# A minibinder for a nuclear transport factor 2 family protein

The surface this binder covers is formed mainly by two helical stretches and their adjoining loops, with nonpolar side chains set among serines and basic residues. It belongs to a nuclear transport factor 2 family protein from Dyadobacter. All structures and outcomes here are computed, and none is measured.

Target sequence: MKRNILIFIFLILAATSFKYRSKTQAGILNPDSRVLIEQIADSSHDPDLGIKTEKDEIRSLENQEREAFIKKDTAKLSSLWSAALVVTNPDNSVETLSDIKIDFSKNRKPMVSFDRIIEKITINDNVAVVMGHETTTVSLDSDYQEKGVTRRFTNIWMKNGSDWKLAARQATNISEK

Starting binder, 70 residues: SSSGMTEEQKDFQRAFAEGYRESIKELQKEIDDLENSGDDDKDTKKEIKELKKQKKIAQEMLDNIEADLA

In silico complex, binder last:
Amino acid sequence: MKRNILIFIFLILAATSFKYRSKTQAGILNPDSRVLIEQIADSSHDPDLGIKTEKDEIRSLENQEREAFIKKDTAKLSSLWSAALVVTNPDNSVETLSDIKIDFSKNRKPMVSFDRIIEKITINDNVAVVMGHETTTVSLDSDYQEKGVTRRFTNIWMKNGSDWKLAARQATNISEK
Amino acid sequence: SSSGMTEEQKDFQRAFAEGYRESIKELQKEIDDLENSGDDDKDTKKEIKELKKQKKIAQEMLDNIEADLA
């Protein structure tokens, strides 16, 4: 059984109550384990721990976007990308979300690999700025020829309510192989 | 879950679906042009097979999006 189907069935069975019930596993533990779990949960009010948790969330979102690109998972991209998303591409073009979606759907070059290295995350209120570099490799003409491109990037995530969405990106080519 | 898609997210997916529809039309035209060219050598047959594979993949992507929107 595919992992996504199993997770989806679990959430559907109690779309509202299972999300609330995901916390009951901590409440079923014996008293000593309950005390420890409550001490860990109370650390979520620590401002320094909250910042670490948000940075870990941003790292996860960055990886989820990377994976969605590889898999052409448009539903995942739709959940990650802001409707106001704008991108400056390495060729100096500026694209809005509609341009990005059209280009994505028409791209026929199979992506062989996509490696993303995050170097810095800065979070200020509802804005997260991510800087790093990434290397993508695509197949050329289906003849085992490959072209790798390394890019310097900045991604800006903005939080609306509880959800972070990618709002802006700029990338610059730094090498081609 | 349908609760995972707002109307904005559905509009998002509709735009992806339109991109795949355009890709499928372009792939079909390329296939038709090659099939009508009169060239039936092995390289032309291989290219047609690859284009049909790409069209099948694009159709599967479109079908998945349309199922999510239903």
């Amino acid at each position: 059984m595919k992992r996504n189907i199993l997770i989806f069935i679990f959430l559907i069975l109690a779309a509202t109550s299972f999300k609330y019930r995901s916390k009951t596993q901590a409440g079923i533990l014996n008293p000593d384990s309950r005390v420890l779990i409550e001490q860990i949960a109370d650390s979520s009010h620590d401002p320094d721990l909250g910042i670490k948790t948000e940075k870990d969330e941003i790292r996860s979102l960055e990886n989820q976007e990377r994976e969605a690109f590889i898999k052409k998972d448009t539903a995942k991209l739709s959940s990650l990308w802001s409707a106001a998303l704008v991108v400056t591409n390495p060729d100096n073009s500026v694209e809005t979300l509609s341009d990005i979606k059209i280009d994505f759907s028409k791209n026929r070059k199979p992506m062989v690999s996509f490696d993303r290295i995050i170097e810095k995350i800065t979070i200020n209120d509802n804005v997260a700025v991510v800087m790093g570099h990434e290397t993508t490799t695509v197949s050329l003409d289906s003849d085992y020829q490959e072209k790798g491109v390394t890019r310097r990037f900045t991604n800006i995530w903005m939080k609306n309510g509880s959800d972070w969405k990618l709002a802006a990106r700029q990338a610059t080519n730094i090498s081609e192989k | 879950s349908s609760s995972g898609m707002t109307e904005e997210q559905k509009d998002f997916q509709r735009a992806f679906a339109e991109g795949y529809r355009e890709s499928i039309k372009e792939l079909q035209k390329e296939i038709d042009d090659l099939e009508n060219s009169g060239d039936d050598d092995k390289d032309t047959k291989k290219e047609i097979k690859e284009l049909k594979k790409q069209k099948k993949i694009a159709q599967e992507m479109l079908d998945n999006i349309e199922a999510d929107l239903a």

The binder's first helix supplies most contacts, and its second touches target K72. Each round mutates the current lead, initially this starting design.

## Round 1: E8R

Binder E8, in the first helix, grazes target A83. Predicted affinity for the E8R variant goes down. No reliable bound pose emerges. Reversing a charge may be unwelcome beside this lysine-rich surface, although so faint a contact explains little.

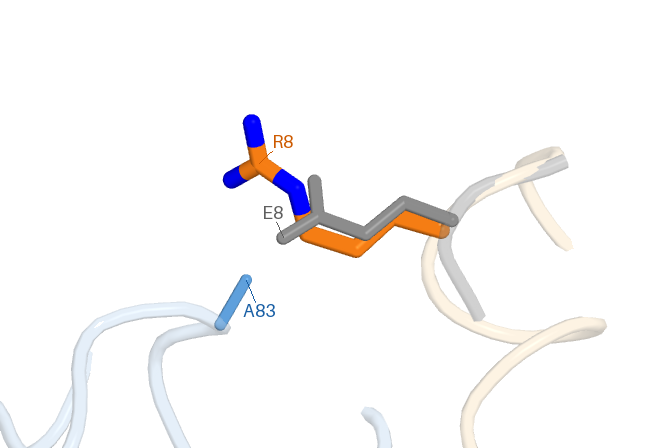
E8R is overlaid on the earlier pose near target A83, with the old side chain gray, the new one orange and target residues blue. Only one of the repeated predictions is pictured each time, with dashes for its possible hydrogen bonds; the text follows the consensus of the predictions, so the two can differ.

## Round 2: E8Y, D11S, F16W

In the first helix, E8 brushes target A83 and D11 brushes K101. Binder F16 nestles against target T74, L77, W81, K101 and F104, its backbone hydrogen-bonding to S105.

This variant is annotated as affinity-lowering in the prediction. Its placement is uncertain. Tryptophan may overfill the phenylalanine's site, but the three mutations cannot be separated.

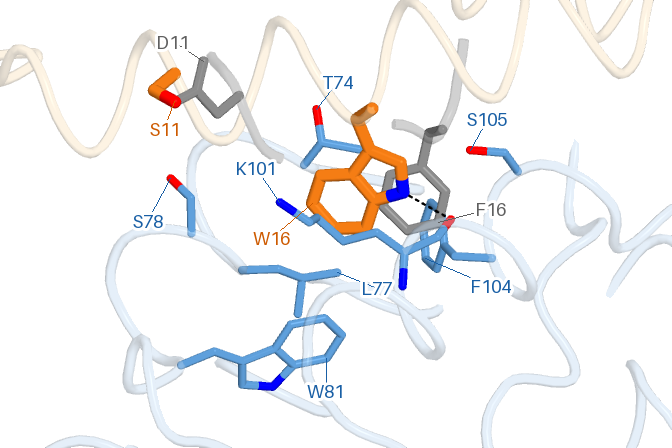
F16W and D11S are shown with target T74, L77, S78, W81, K101, F104 and S105.

## Round 3: Q9D, E26A

Binder Q9 skims target S78 and S79, while E26, farther along the first helix, forms a salt bridge with K106. Once both mutations are considered, binding is expected to decrease relative to the current lead.

No dependable pose results. Alanine cannot make the salt bridge, and aspartate favors helices less than glutamine does, so either could contribute.

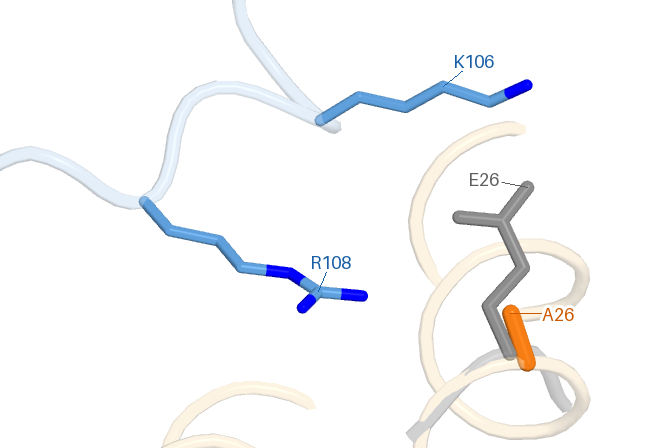
E26A is overlaid on the earlier pose beside target K106 and R108.

## Round 4: Q13P, E30D

Binder Q13 hydrogen-bonds to target T74 and S78 and rests on T74 and A75. Binder E30 pairs with target R108. Together, Q13P and E30D weaken predicted binding.

The complex is poorly defined. Proline may disrupt the first helix, and the shorter aspartate may struggle to reach the arginine.

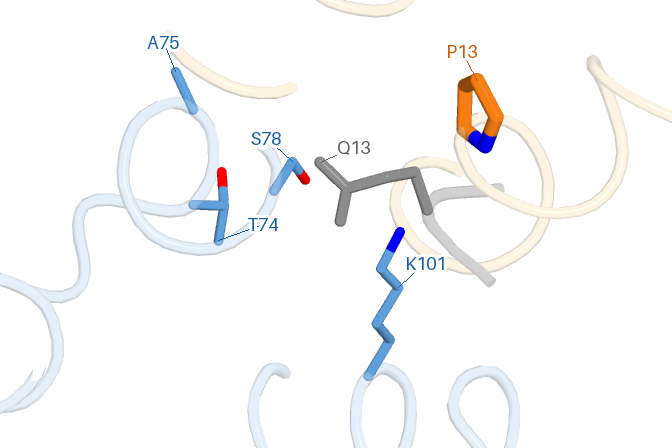
Q13P is shown with target T74, A75, S78 and K101.

## Round 5: Q9D, D68N

Binder Q9 lightly contacts target S78 and S79; D68, in the second helix, has no stable partner. In terms of predicted binding, this pair makes the binder inferior to the current lead.

Again the pose is unresolved. Q9D now appears in two weaker variants, which casts suspicion on it without isolating it.

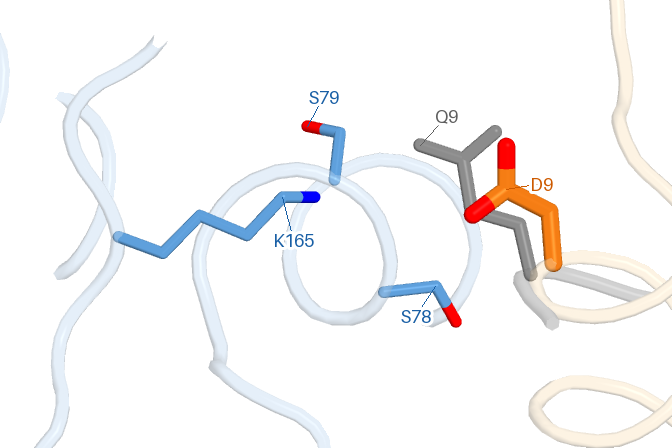
Q9D is shown near target S78, S79 and K165.

## Round 6: Q9E

The same glutamine, at the edge of target S78 and S79, now changes alone. Predicted affinity for the Q9E variant stays about the same, and the lead is retained.

Binder E9 settles against target S79, and binder F12 gains contact with S82. Negative charge seems tolerable here, so any penalty from aspartate more likely reflects its shortness or poor helix propensity.

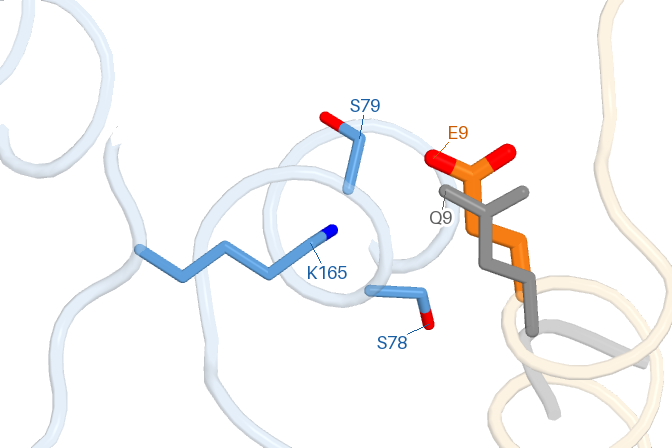
Q9E is shown near target S78, S79 and K165.

## Round 7: A15G, M61Y

Binder A15 lies against target K101, and M61, in the second helix, against K72. The variant is annotated as strongly affinity-enhancing in the prediction, and becomes the current lead.

G15 scarcely reaches K101, while Y61 keeps the K72 contact. An aromatic ring may offer the lysine a broader surface, and removing a methyl group may ease the first helix's fit. Neither mutation can be credited alone.

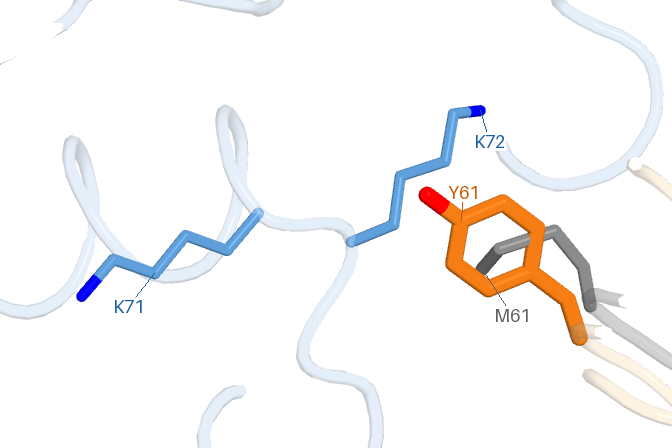
M61Y is shown with target K71 and K72.

## Round 8: F12I

In the current lead, binder F12 contacts target S78, W81, A83, L97 and K101, with a backbone hydrogen bond to K101. F12I improves predicted binding and is carried forward.

I12 touches only S78 and L97. However, binder E8 now rests on target A83 and hydrogen-bonds to its backbone, and binder Q9 meets S78 more fully. A smaller side chain plausibly lets this end of the helix seat better.

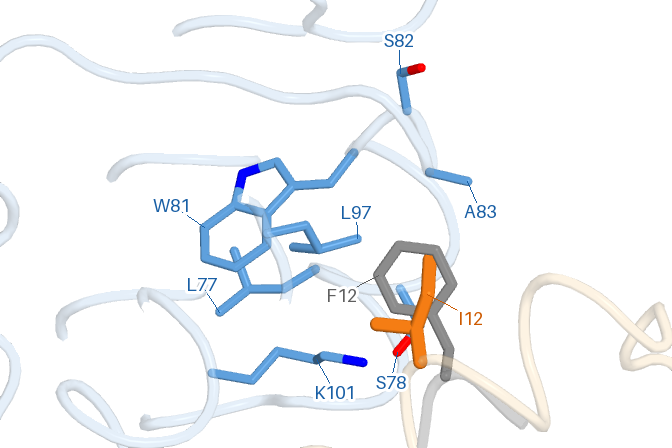
F12I is shown with target L77, S78, W81, S82, A83, L97 and K101.

## Round 9: G19A, Q54E, E66K

Binder G19 hovers by target I102, S105 and K106. In the second helix, Q54 grazes target R108 and E66 makes no lasting contact. These mutations presumably leave predicted binding on par with the current lead, which stays.

A19 meets target K101 and I102, its backbone hydrogen-bonding to S105, and E54 forms a salt bridge with R108. Binder Q13 gains target A75, while K66 remains unengaged. Binder F16 loses its S105 bond and E22 loses K106, so gains and losses may cancel.

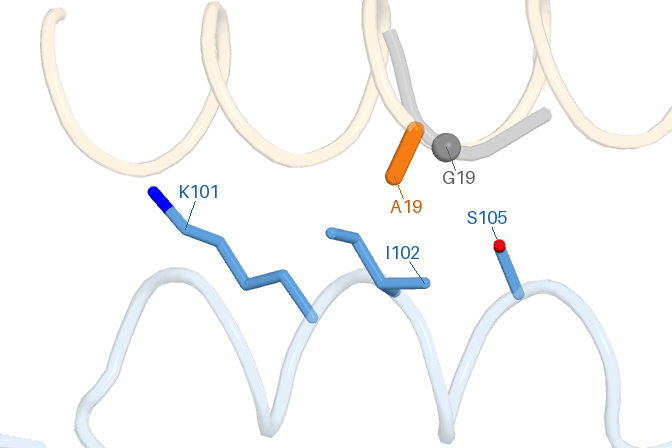
G19A is shown with target K101, I102 and S105.

## Round 10: Q13L, S23A

Binder Q13 touches and hydrogen-bonds to target T74, while S23 sits against K106. Predicted affinity for the double variant is essentially unchanged, and it is not adopted.

L13 and A23 keep those partners, though the hydrogen bond disappears, as does binder Q9's contact with S78. Nonpolar contact with T74 seems an adequate substitute.

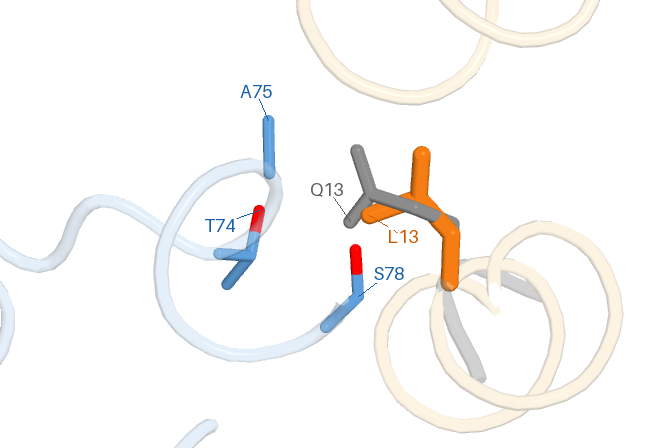
Q13L is shown with target T74, A75 and S78.

## Round 11: Q9M, Y20N, D68R

Binder Q9 lies on target S78 and S79, Y20 lies on S105, and D68 just reaches A75. The variant is annotated as strongly affinity-lowering in the prediction.

The pose shifts. M9 keeps both serines and R68 meets A75, but N20 retains little contact with S105. Binder E26 no longer rests on K106, nor binder I65 on T74. Losing the tyrosine ring is a plausible cause, though untested alone.

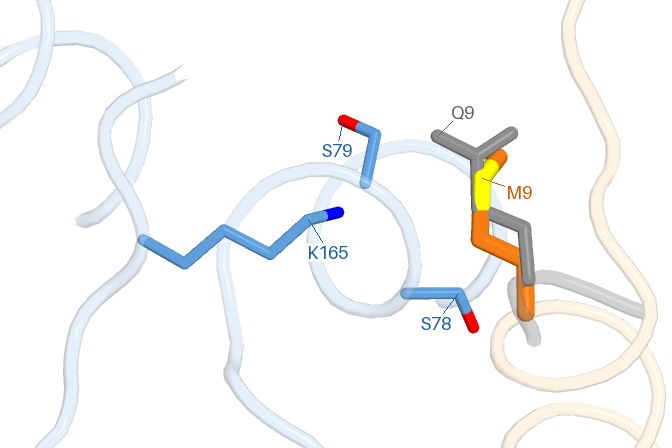
Q9M is shown near target S78, S79 and K165.

## Round 12: L27I, Q54E

Binder L27 leans on target R108, which Q54 approaches from the second helix. With both mutations considered, binding is expected to stay level with the current lead, which is kept.

I27 preserves the contact and E54 again forms a salt bridge. An extra ion pair may earn little if the arginine is already well solvated.

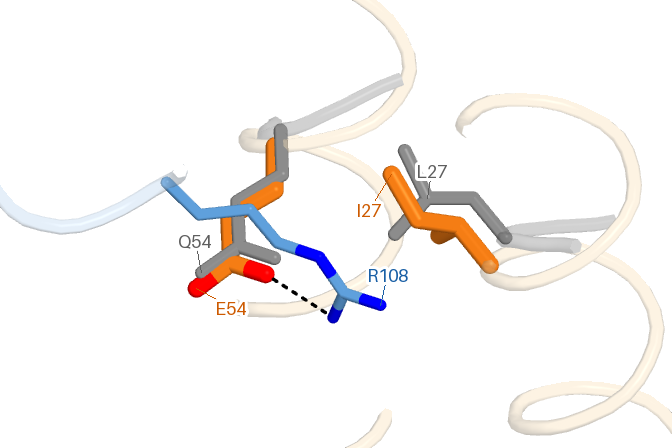
Q54E and L27I are shown with target R108.

## Round 13: E8N, E22L, E26L

Binder E8 hydrogen-bonds to the backbone of target A83, while E22 and E26 both form salt bridges with K106. Together these mutations greatly weaken predicted binding.

No trustworthy pose is found. Leucines cannot balance the lysine's charge, and asparagine may be too short to reach A83; their shares are unknown.

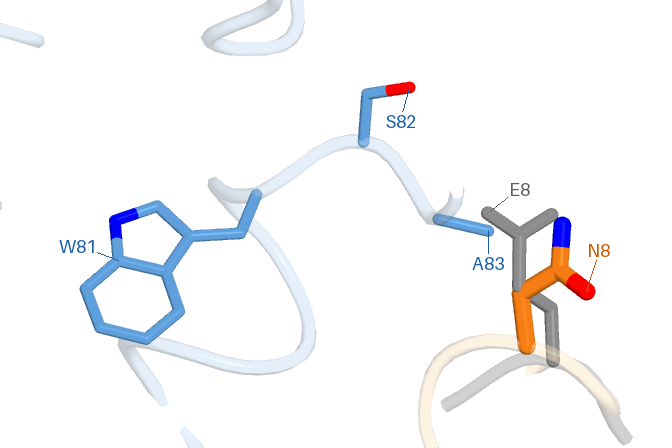
E8N is overlaid on the earlier pose near target W81, S82 and A83.

## Round 14: I12A, L27I

Binder I12 contacts target S78 and L97, and L27 contacts R108. In predicted binding, this variant is presumably on par with the current lead, which remains in place.

A12 keeps only S78, and I27 stays on R108. Tolerance of alanine supports the inference that F12I helps by removing bulk.

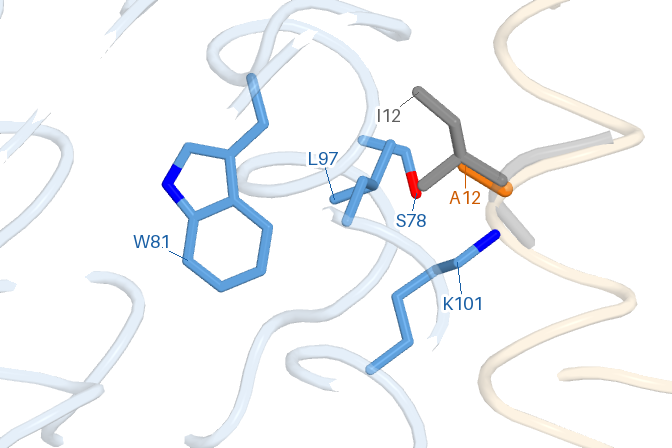
I12A is shown with target S78, W81, L97 and K101.

## Round 15: Q13L, G19A, A58M

Binder Q13 hydrogen-bonds to target T74, and G19 skirts I102, S105 and K106. A58, in the second helix, has no consistent partner. Predicted affinity for this variant goes up, making it the current lead.

L13 covers target T74 and A75. A19 meets K101 and I102, its backbone bonding to S105 as F16's lets go. M58 reaches K106 and R108, while binder E22 loses K106. Binder I12 gains A83 and a backbone hydrogen bond to K101, and binder S23 hydrogen-bonds to S105.

Q13L and G19A each appeared in neutral variants, so methionine lying along the basic side chains is an attractive explanation, but the combination may matter.

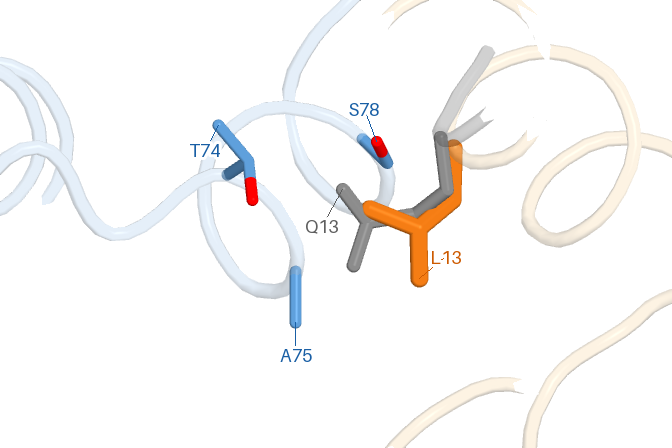
Q13L is shown with target T74, A75 and S78.

## What the target favors

The best design carries F12I, Q13L, A15G, G19A, A58M and M61Y. Its interface is confidently modelled, and its predicted binding is far stronger than the starting design's.

Final binder: SSSGMTEEQKDILRGFAEAYRESIKELQKEIDDLENSGDDDKDTKKEIKELKKQKKIMQEYLDNIEADLA

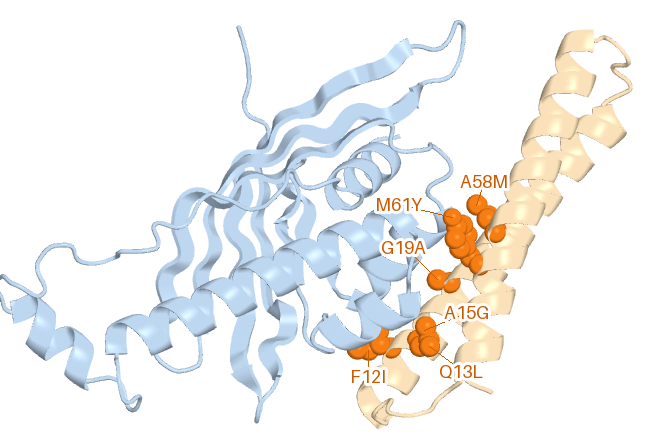
The final complex shows the target in pale blue, the binder in pale orange and the mutated side chains as orange spheres.

The predictions favor a first helix centered on F16, against target T74, L77, W81, K101 and F104, with Y20 covering F104 and S105. Around these rings, they favor a modest aliphatic residue at binder position 12, leucine or glutamine at 13, and small residues at 15 and 19. The best design keeps glutamates at 8, 26 and 30 for target A83, K106 and R108. Its second helix adds M58 on K106 and R108, Y61 on K72 and I65 on T74.

The predictions disfavor arginine at binder position 8 and phenylalanine at 12. With less certainty, because these mutations come in groups, they also advise against aspartate at 9, proline at 13, tryptophan at 16, asparagine at 20 and stripping the acidic partners from target K106.